# Mutating a nanobody against an XRE family transcriptional regulator

Target, an XRE family transcriptional regulator from Oxalobacteraceae: MSFLKDLTASPSYNPNRVLDAIIAKLDLKNDAALSRALEVAPPVISKIRHNTLPIGATILIRMHEISDYSIRELRDLMTH

Starting nanobody binder, numbered sequentially along its chain: EVQLVESGGGQVETGGSLRLSCQASGSTESLYLNAWFRQRPGKEREFVATIFDDSDITTYGSSVKGRFTISRDNAKSTVYLQMNSLKPEDTAVYYCYATINKAKSWGQGTQVTVSS

In silico complex, binder last:
Amino acid sequence: MSFLKDLTASPSYNPNRVLDAIIAKLDLKNDAALSRALEVAPPVISKIRHNTLPIGATILIRMHEISDYSIRELRDLMTH
Amino acid sequence: EVQLVESGGGQVETGGSLRLSCQASGSTESLYLNAWFRQRPGKEREFVATIFDDSDITTYGSSVKGRFTISRDNAKSTVYLQMNSLKPEDTAVYYCYATINKAKSWGQGTQVTVSS
Repeated sequence: MSFLKDLTASPSYNPNRVLDAIIAKLDLKNDAALSRALEVAPPVISKIRHNTLPIGATILIRMHEISDYSIRELRDLMTH
Repeated sequence: EVQLVESGGGQVETGGSLRLSCQASGSTESLYLNAWFRQRPGKEREFVATIFDDSDITTYGSSVKGRFTISRDNAKSTVYLQMNSLKPEDTAVYYCYATINKAKSWGQGTQVTVSS
């Protein structure tokens, strides 16, 4: 996933949009529910939202698997 | 708290068009996500479309992509769903949805019926 390094370092990177889009599409209750769906510890979601942990390849693949958004759709949700 | 009120539902012929509106009232803030869902007879509620408050990013469910358009008028605190090329399979109760400060709000729904 070479694009993740460039994307997550970009000034246009906004991880909140992709997280909030997945929460909405799956009708999840909150970030805790999102962390369970992505199989990550809850602090991971907070770190992603605050740009202290970039979205890596493993999390991106899980986002694709649980949401049925394509990798291109997920990339687009992260760039605005 | 935010309250969502849908309008614009009704009966329309196959191939026709209809525009749904969802007006938000109460405490609103920037960076809200709005969406439409629908529940077809005998089916679970399904995702239709999403729009972000701070951009032109929209996403669609595969069954409506290319036929439906979600949009927003921030001056009116209103989100729209333009439904074109309607099919009988689009018959459903359509629900407006918003995420505001991570809190979820749902409208009560508006019925859309597409006749042959």

All structures and binding outcomes here are computed predictions, not measurements.

## L33D/S55G/Y97I

Problem: Is the L33D/S55G/Y97I variant predicted to gain or lose affinity?

Solution: It loses predicted affinity, so the starting sequence remains the working design. The mutations fall in CDR1, CDR2 and CDR3 respectively. Neither binder can be placed reliably on the target, so contacts offer no explanation.

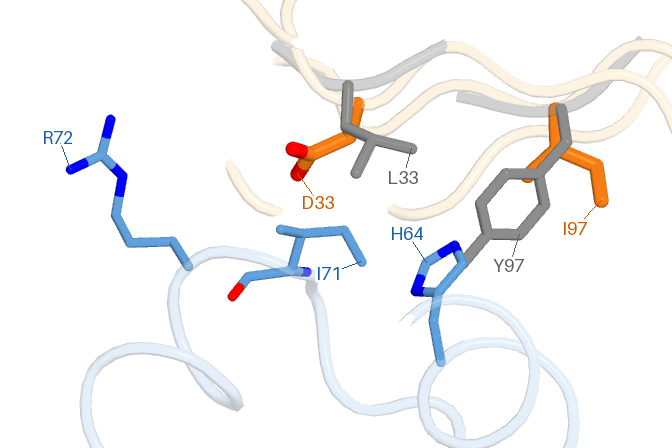
L33D and Y97I near target H64, I71 and R72, with the old binder laid onto the new pose (old side chains gray, new ones orange, target residues blue). Only one of the repeated predictions is pictured each time, with dashes for its possible hydrogen bonds; some don't hold up in repeat predictions, and the text doesn't count them.

## D56P/T99I/K102G

Problem: What is the expected binding outcome of D56P/T99I/K102G?

Solution: Probably improved binding, and this becomes the working design. A credible pose emerges, with I99 in CDR3 grazing target A24. Binder P56 and G102 make no lasting contact, and no single mutation can be credited.

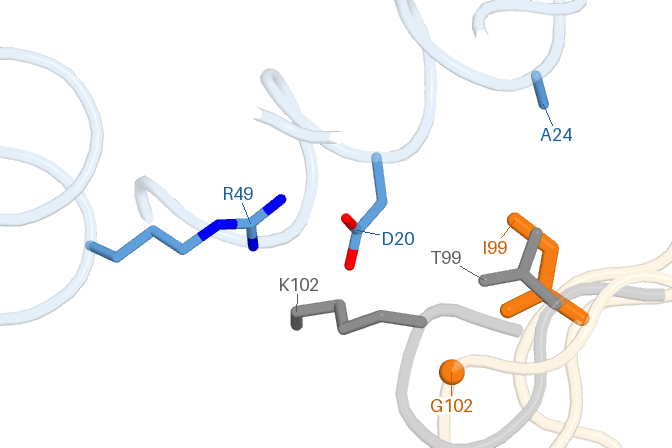
K102G and T99I with target D20, A24 and R49.

## E29S

Problem: If the binder carried E29S, would its predicted binding get stronger?

Solution: Yes, it is predicted to strengthen, and E29S is kept. Neither residue at this CDR1 position holds a target contact, and binder Y32 loses its hydrogen bond to target D20, so the contacts leave the gain unexplained.

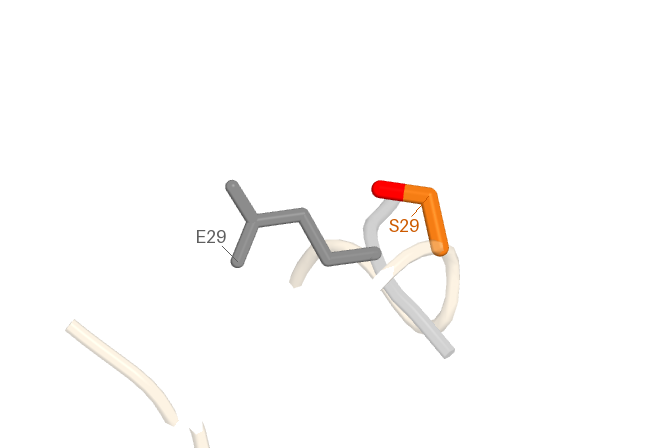
E29S, with the old binder laid onto the new pose and no target residue near enough to draw.

## L31V/T50N/I99Y

Problem: Does L31V/T50N/I99Y leave modelled binding better or worse than the working design's?

Solution: Neither; modelled binding looks about equal, and the variant is set aside. In CDR2, N50 turns a faint contact with target Y69 into a hydrogen bond, while V31 in CDR1 loses a marginal touch on target D20. Binder Y99 rests against target D20 and I23 instead of D20 and A24, suggesting room for a ring there.

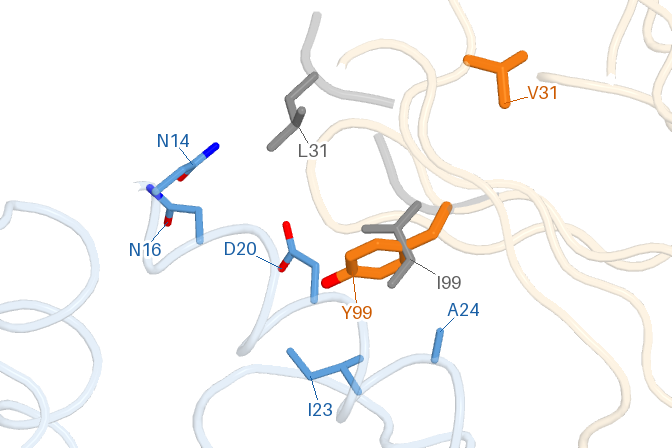
I99Y and L31V with target N14, N16, D20, I23 and A24.

## S55F/K104Y

Problem: Is S55F/K104Y likely to hurt the interaction?

Solution: Yes, it is predicted to hurt badly, and the variant is dropped. In the working design, S55 lies against target R17 and hydrogen-bonds to the H80 backbone, while binder K104 forms a salt bridge with target D27 and a hydrogen bond to the L28 backbone. With two aromatic replacements no reliable pose remains, perhaps because of their bulk.

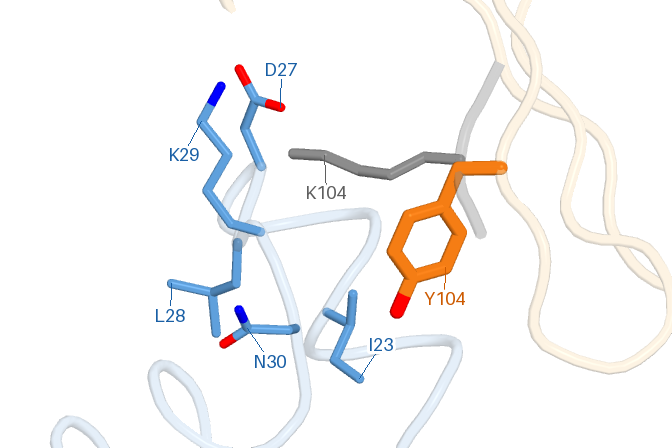
K104Y with target I23, D27, L28, K29 and N30.

## L31E/S55G

Problem: Does the L31E/S55G variant gain or lose predicted affinity?

Solution: It loses a great deal of predicted affinity and is discarded. The pose again becomes uncertain. Glutamate may be repelled where binder L31 brushed target D20, and glycine removes the side chain that met target R17 and H80. Either could be responsible.

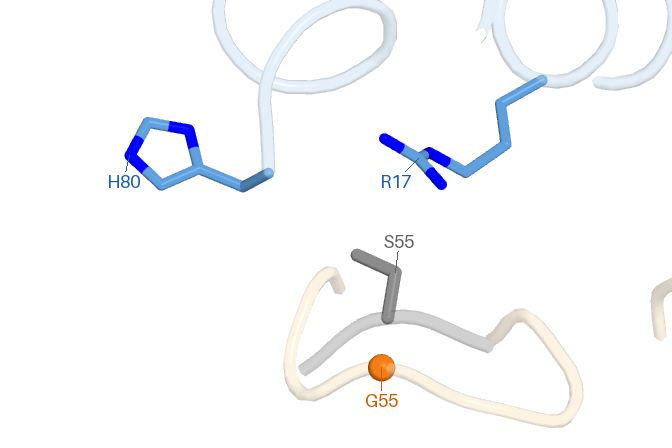
S55G with target R17 and H80, the variant laid onto the earlier design's pose.

## S55I/I100K

Problem: What binding outcome is expected from S55I/I100K?

Solution: Improved binding is expected, and both mutations carry forward. Binder I55 gives up the hydrogen bond to target H80 but stays against R17, whose aliphatic stem may suit isoleucine. Binder K100 just reaches target D20, where I100 had no steady contact.

Elsewhere, framework F37 shifts from target K25 to D27, framework R45 forms a salt bridge with that aspartate, and the binder's N101 backbone hydrogen-bonds to target D20. These gains may outweigh the loss of binder L33's packing against target D20 and binder T59's hydrogen bond to target Y69.

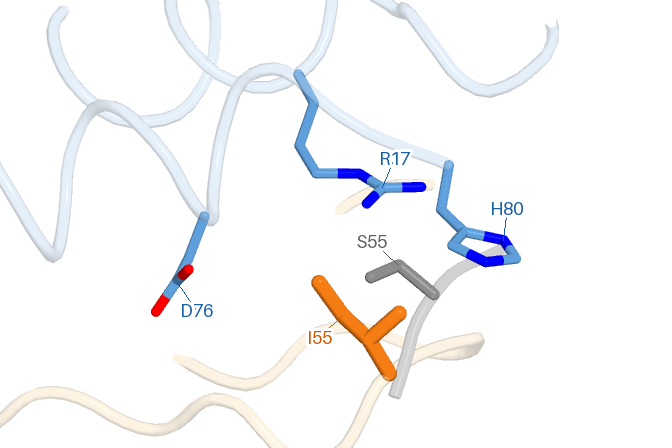
S55I with target R17, D76 and H80.

## Y32L/F52I/I55V

Problem: With Y32L/F52I/I55V, would computed binding get stronger?

Solution: No, computed binding stays about the same, and the working design stands. Binder L32 loses light contacts with target N14 and D20. In CDR2, I52 keeps target R17 and L77 but loses A21, while V55 keeps target R17 and adds D76. Smaller hydrophobic side chains seem adequate for this patch.

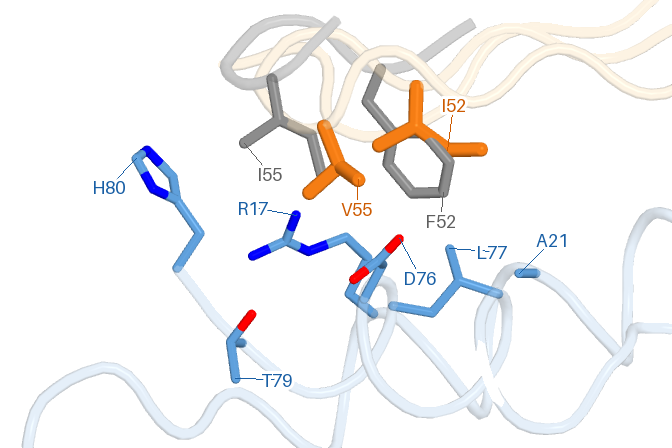
F52I and I55V with target R17, A21, D76 and L77.

## I99L

Problem: Does I99L make predicted binding better or worse?

Solution: Predicted binding is far worse, so I99 stays. Isoleucine sits against target D20 and I23, whereas leucine keeps only D20, and the pose shifts. Some earlier contacts return, including binder K104's salt bridge to target D27, but binder F37, I57 and N101 lose their contacts with target D27, L77 and D20 respectively. In this sequence, side-chain branching at position 99 appears to influence how the whole binder sits.

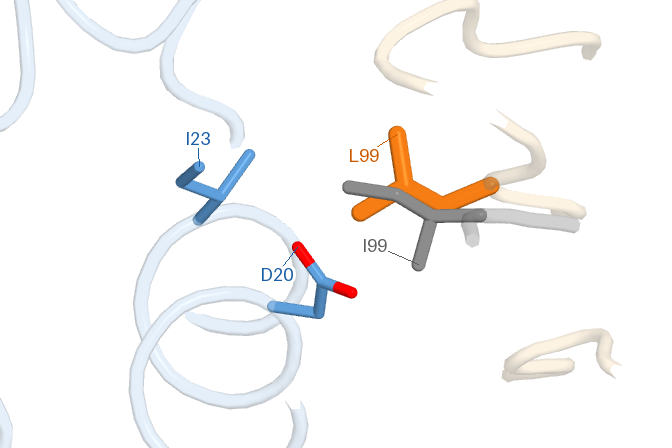
I99L with target D20 and I23.

## N34L/D53T/A103V

Problem: Would you expect N34L/D53T/A103V to hurt the interaction?

Solution: No, it is predicted to help, and all three join the working design. None of these positions steadily touches the target before or after, but binder Y32 now leans on target D20 and hydrogen-bonds to it. The effect may be indirect, through loop shape.

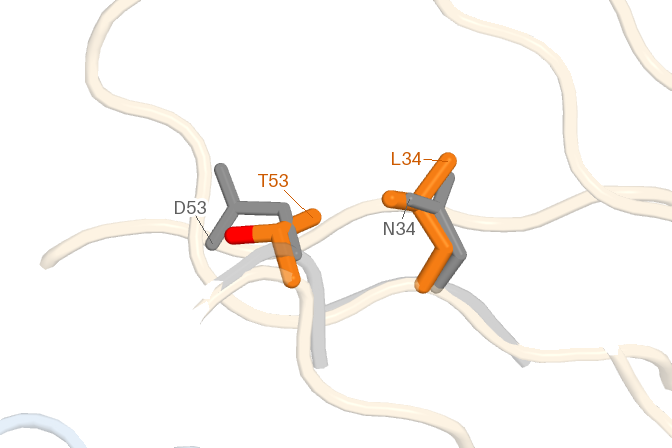
N34L and D53T, with no target residue close enough to show.

## D54P/I57L/Y97H

Problem: Is the D54P/I57L/Y97H variant expected to gain or lose affinity?

Solution: Neither; expected affinity is about unchanged, and the variant is not adopted. Binder P54 trades a salt bridge with target R17 for packing against H80, and binder H97 loses tyrosine's contact with target A24. Binder L57 extends from target L77 to Y69 and E73 as well, so broader packing may offset the losses.

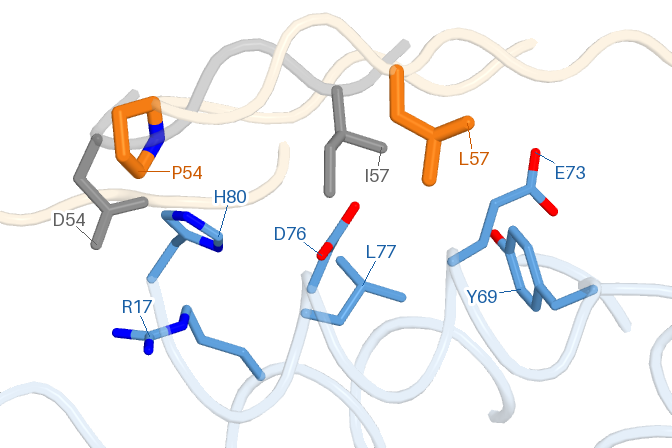
I57L and D54P with target R17, Y69, E73, L77 and H80.

## L31G/K104I

Problem: What is the expected effect of L31G/K104I on binding?

Solution: Probably improved binding, and the pair is kept. In CDR3, K104's hydrogen bonds to the target backbone at L28 and K29 give way to isoleucine's light contacts with target I23, L28 and K29. Binder position 31 has no steady contact either way, and neighboring Y32 lets go of target R17 and D20. These contacts do not readily explain the gain.

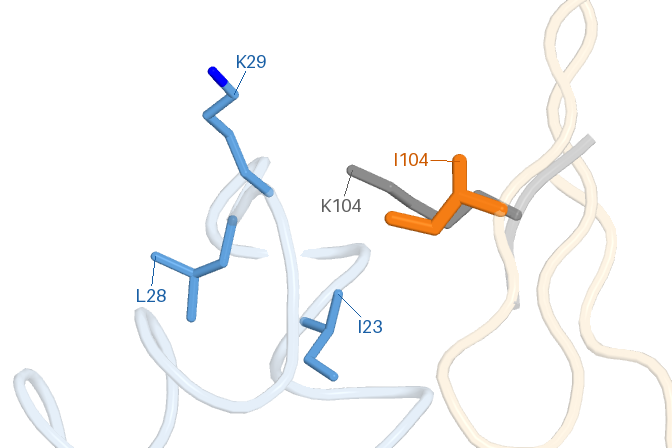
K104I with target I23, L28 and K29.

## K100R/G102A

Problem: If the binder carried K100R/G102A, would modelled binding strengthen?

Solution: No, modelled binding stays about level, and neither mutation is kept. Binder R100 skims target D20 as lysine did. Binder A102 retains glycine's hydrogen bond to that aspartate, plausibly because the bond comes from the backbone.

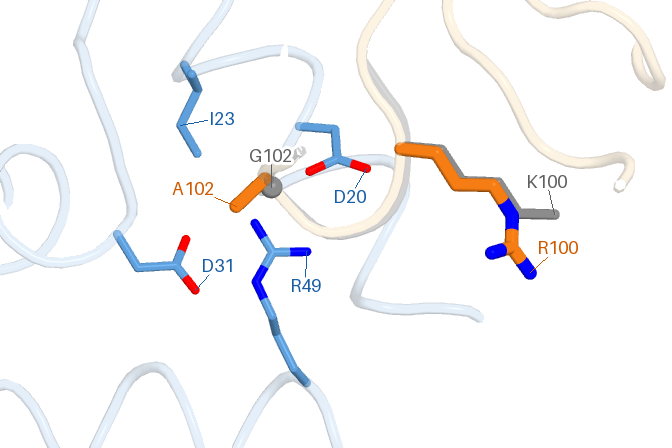
G102A and K100R with target D20, I23, D31 and R49.

## I55A/I99P

Problem: Is I55A/I99P predicted to bind better or worse than the working design?

Solution: It is predicted to bind far worse and is dropped. Binder A55 keeps target H80 but no longer reaches R17. Binder P99 still meets target D20 and I23, although proline restricts the backbone and removes an amide hydrogen. Lost CDR2 packing or a strained CDR3 could each contribute.

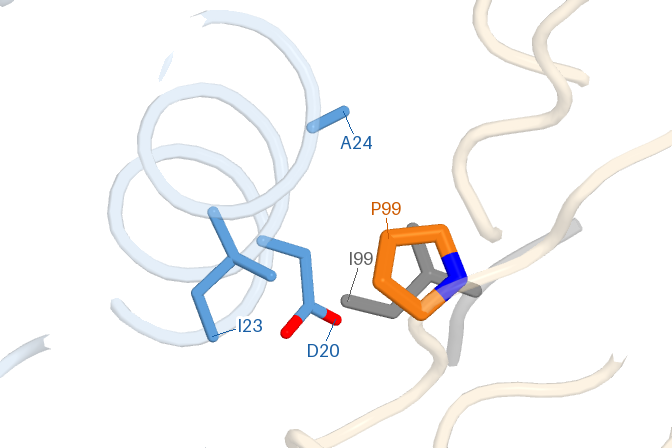
I99P with target D20, I23 and A24.

## I55T/I104W

Problem: Is I55T/I104W likely to harm the interaction?

Solution: Yes, the predicted harm is large, so both isoleucines stay. Binder T55 keeps target R17 but loses H80. Binder W104 lies against target K29 and hydrogen-bonds to its backbone, yet binder F37 and I57 part from target D27 and D76 respectively. The large ring may gain local contact at the expense of the wider fit, though its effect is not isolated.

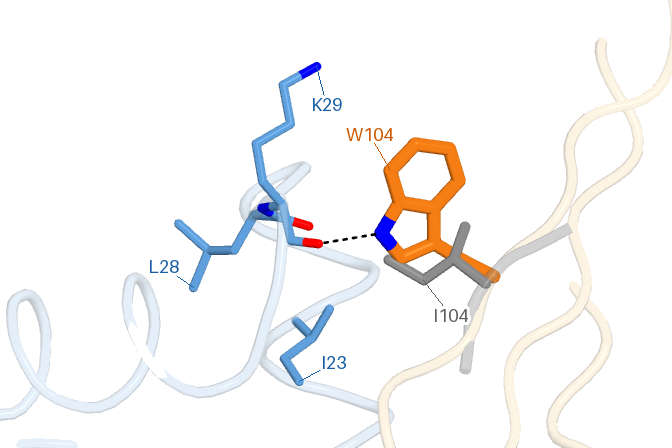
I104W with target I23, L28 and K29.

## D54E/I99L

Problem: Does the D54E/I99L variant gain or lose computed affinity?

Solution: Neither; computed affinity is about the same, and the working design stands. Binder E54 loses the salt bridge to target R17, while binder T59 gains a hydrogen bond to target Y69. This time binder L99 holds both target D20 and I23. Leucine's earlier penalty therefore seems to depend on the surrounding sequence.

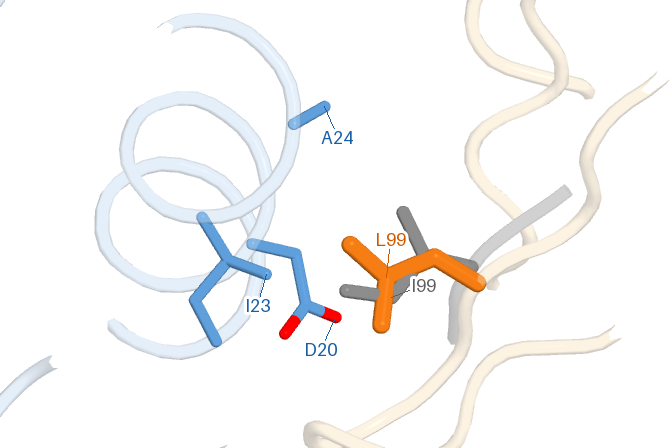
I99L with target D20, I23 and A24.

## Y97R

Problem: What binding outcome would you expect from Y97R?

Solution: Diminished binding is expected, so Y97 stays in CDR3. Arginine exchanges packing against target A24 for a salt bridge with D27 and a hydrogen bond to the L28 backbone. These polar contacts may not repay the cost of stripping water from a charged group.

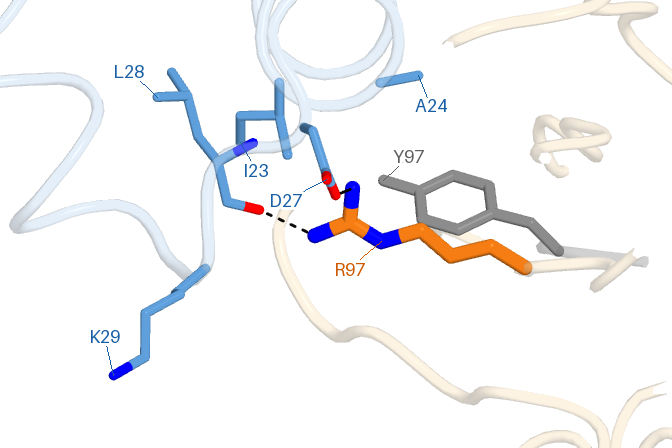
Y97R with target I23, A24, D27, L28 and K29.

## F52R/Y97N/K100V

Problem: Would F52R/Y97N/K100V make predicted binding stronger?

Solution: No, predicted binding weakens sharply, and the variant is discarded. Binder F52 nestles against target R17 and L77, whereas arginine loses L77 and brings a positive charge beside R17. Binder N97 loses target A24, and binder V100 still only grazes target D20. Repulsion is a plausible cause, but lost packing may also matter.

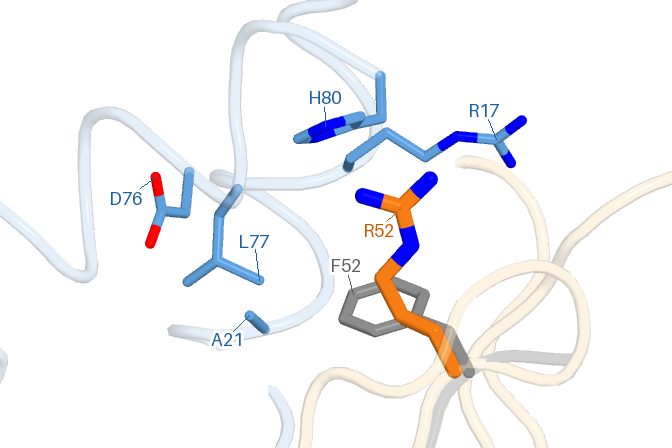
F52R with target R17, A21, D76, L77 and H80.

## N101D/G102E

Problem: Is N101D/G102E expected to hurt the interaction?

Solution: Yes, it is expected to hurt, and the working design is unchanged. Both CDR3 positions keep their backbone hydrogen bonds to target D20, and E102 adds packing against target N30 and D31 and a hydrogen bond to the D31 backbone. However, the new carboxylates sit near those of target D20 and D31, and repulsion may outweigh the added contact.

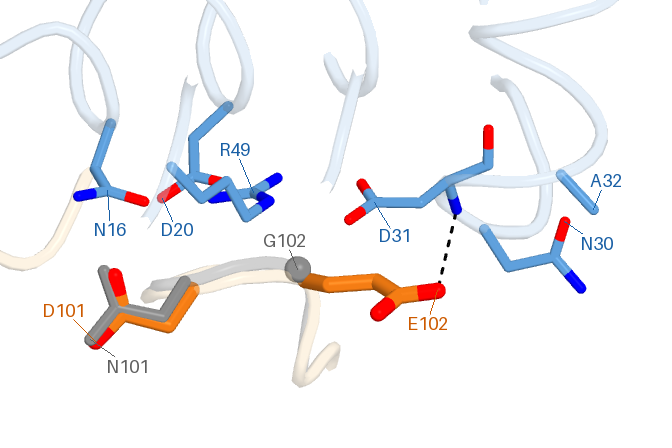
G102E and N101D with target D20, N30, D31 and R49.

## The resulting design

The best design overall is the one formed by adding L31G/K104I: EVQLVESGGGQVETGGSLRLSCQASGSTSSGYLLAWFRQRPGKEREFVATIFTDIPITTYGSSVKGRFTISRDNAKSTVYLQMNSLKPEDTAVYYCYAIKNGVISWGQGTQVTVSS

It carries E29S/L31G/N34L/D53T/S55I/D56P/T99I/I100K/K102G/A103V/K104I. It is predicted to bind far better than the starting nanobody, through a confidently modelled interface.

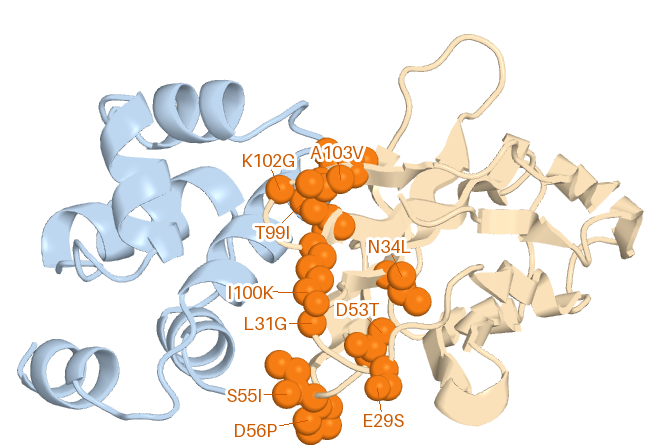
The whole final complex, with the target pale blue, the binder pale orange and side chains that differ from the start as orange spheres.

## What this target wants from a binder

The predictions favor hydrophobic packing across the target's helices. In CDR2, F52, I55 and I57 cover target R17, D76, L77 and H80. Isoleucine or valine appears to suit binder position 55; variants with glycine, alanine, threonine or phenylalanine there fare worse, though always alongside other mutations. Binder L33, F37 and Y97 surround target A24, while binder F47 and T59 meet target K25. Against target D20 and I23, isoleucine is the safest choice at binder position 99, with leucine or tyrosine tolerated in some sequences.

The favored polar contacts are a salt bridge from framework R45 to target D27 and backbone hydrogen bonds from binder N101 and G102 to target D20, with a small, neutral residue preferred at 102. Binder D54's salt bridge to target R17 seems replaceable.

On the binder, the predictions disfavor arginine at 97 and, judging from combined mutations, arginine at 52, proline at 99, acids at 101 and 102, and large aromatics in place of I104. Added contacts do not guarantee better predicted binding, and mutations that never touch the target can still improve it.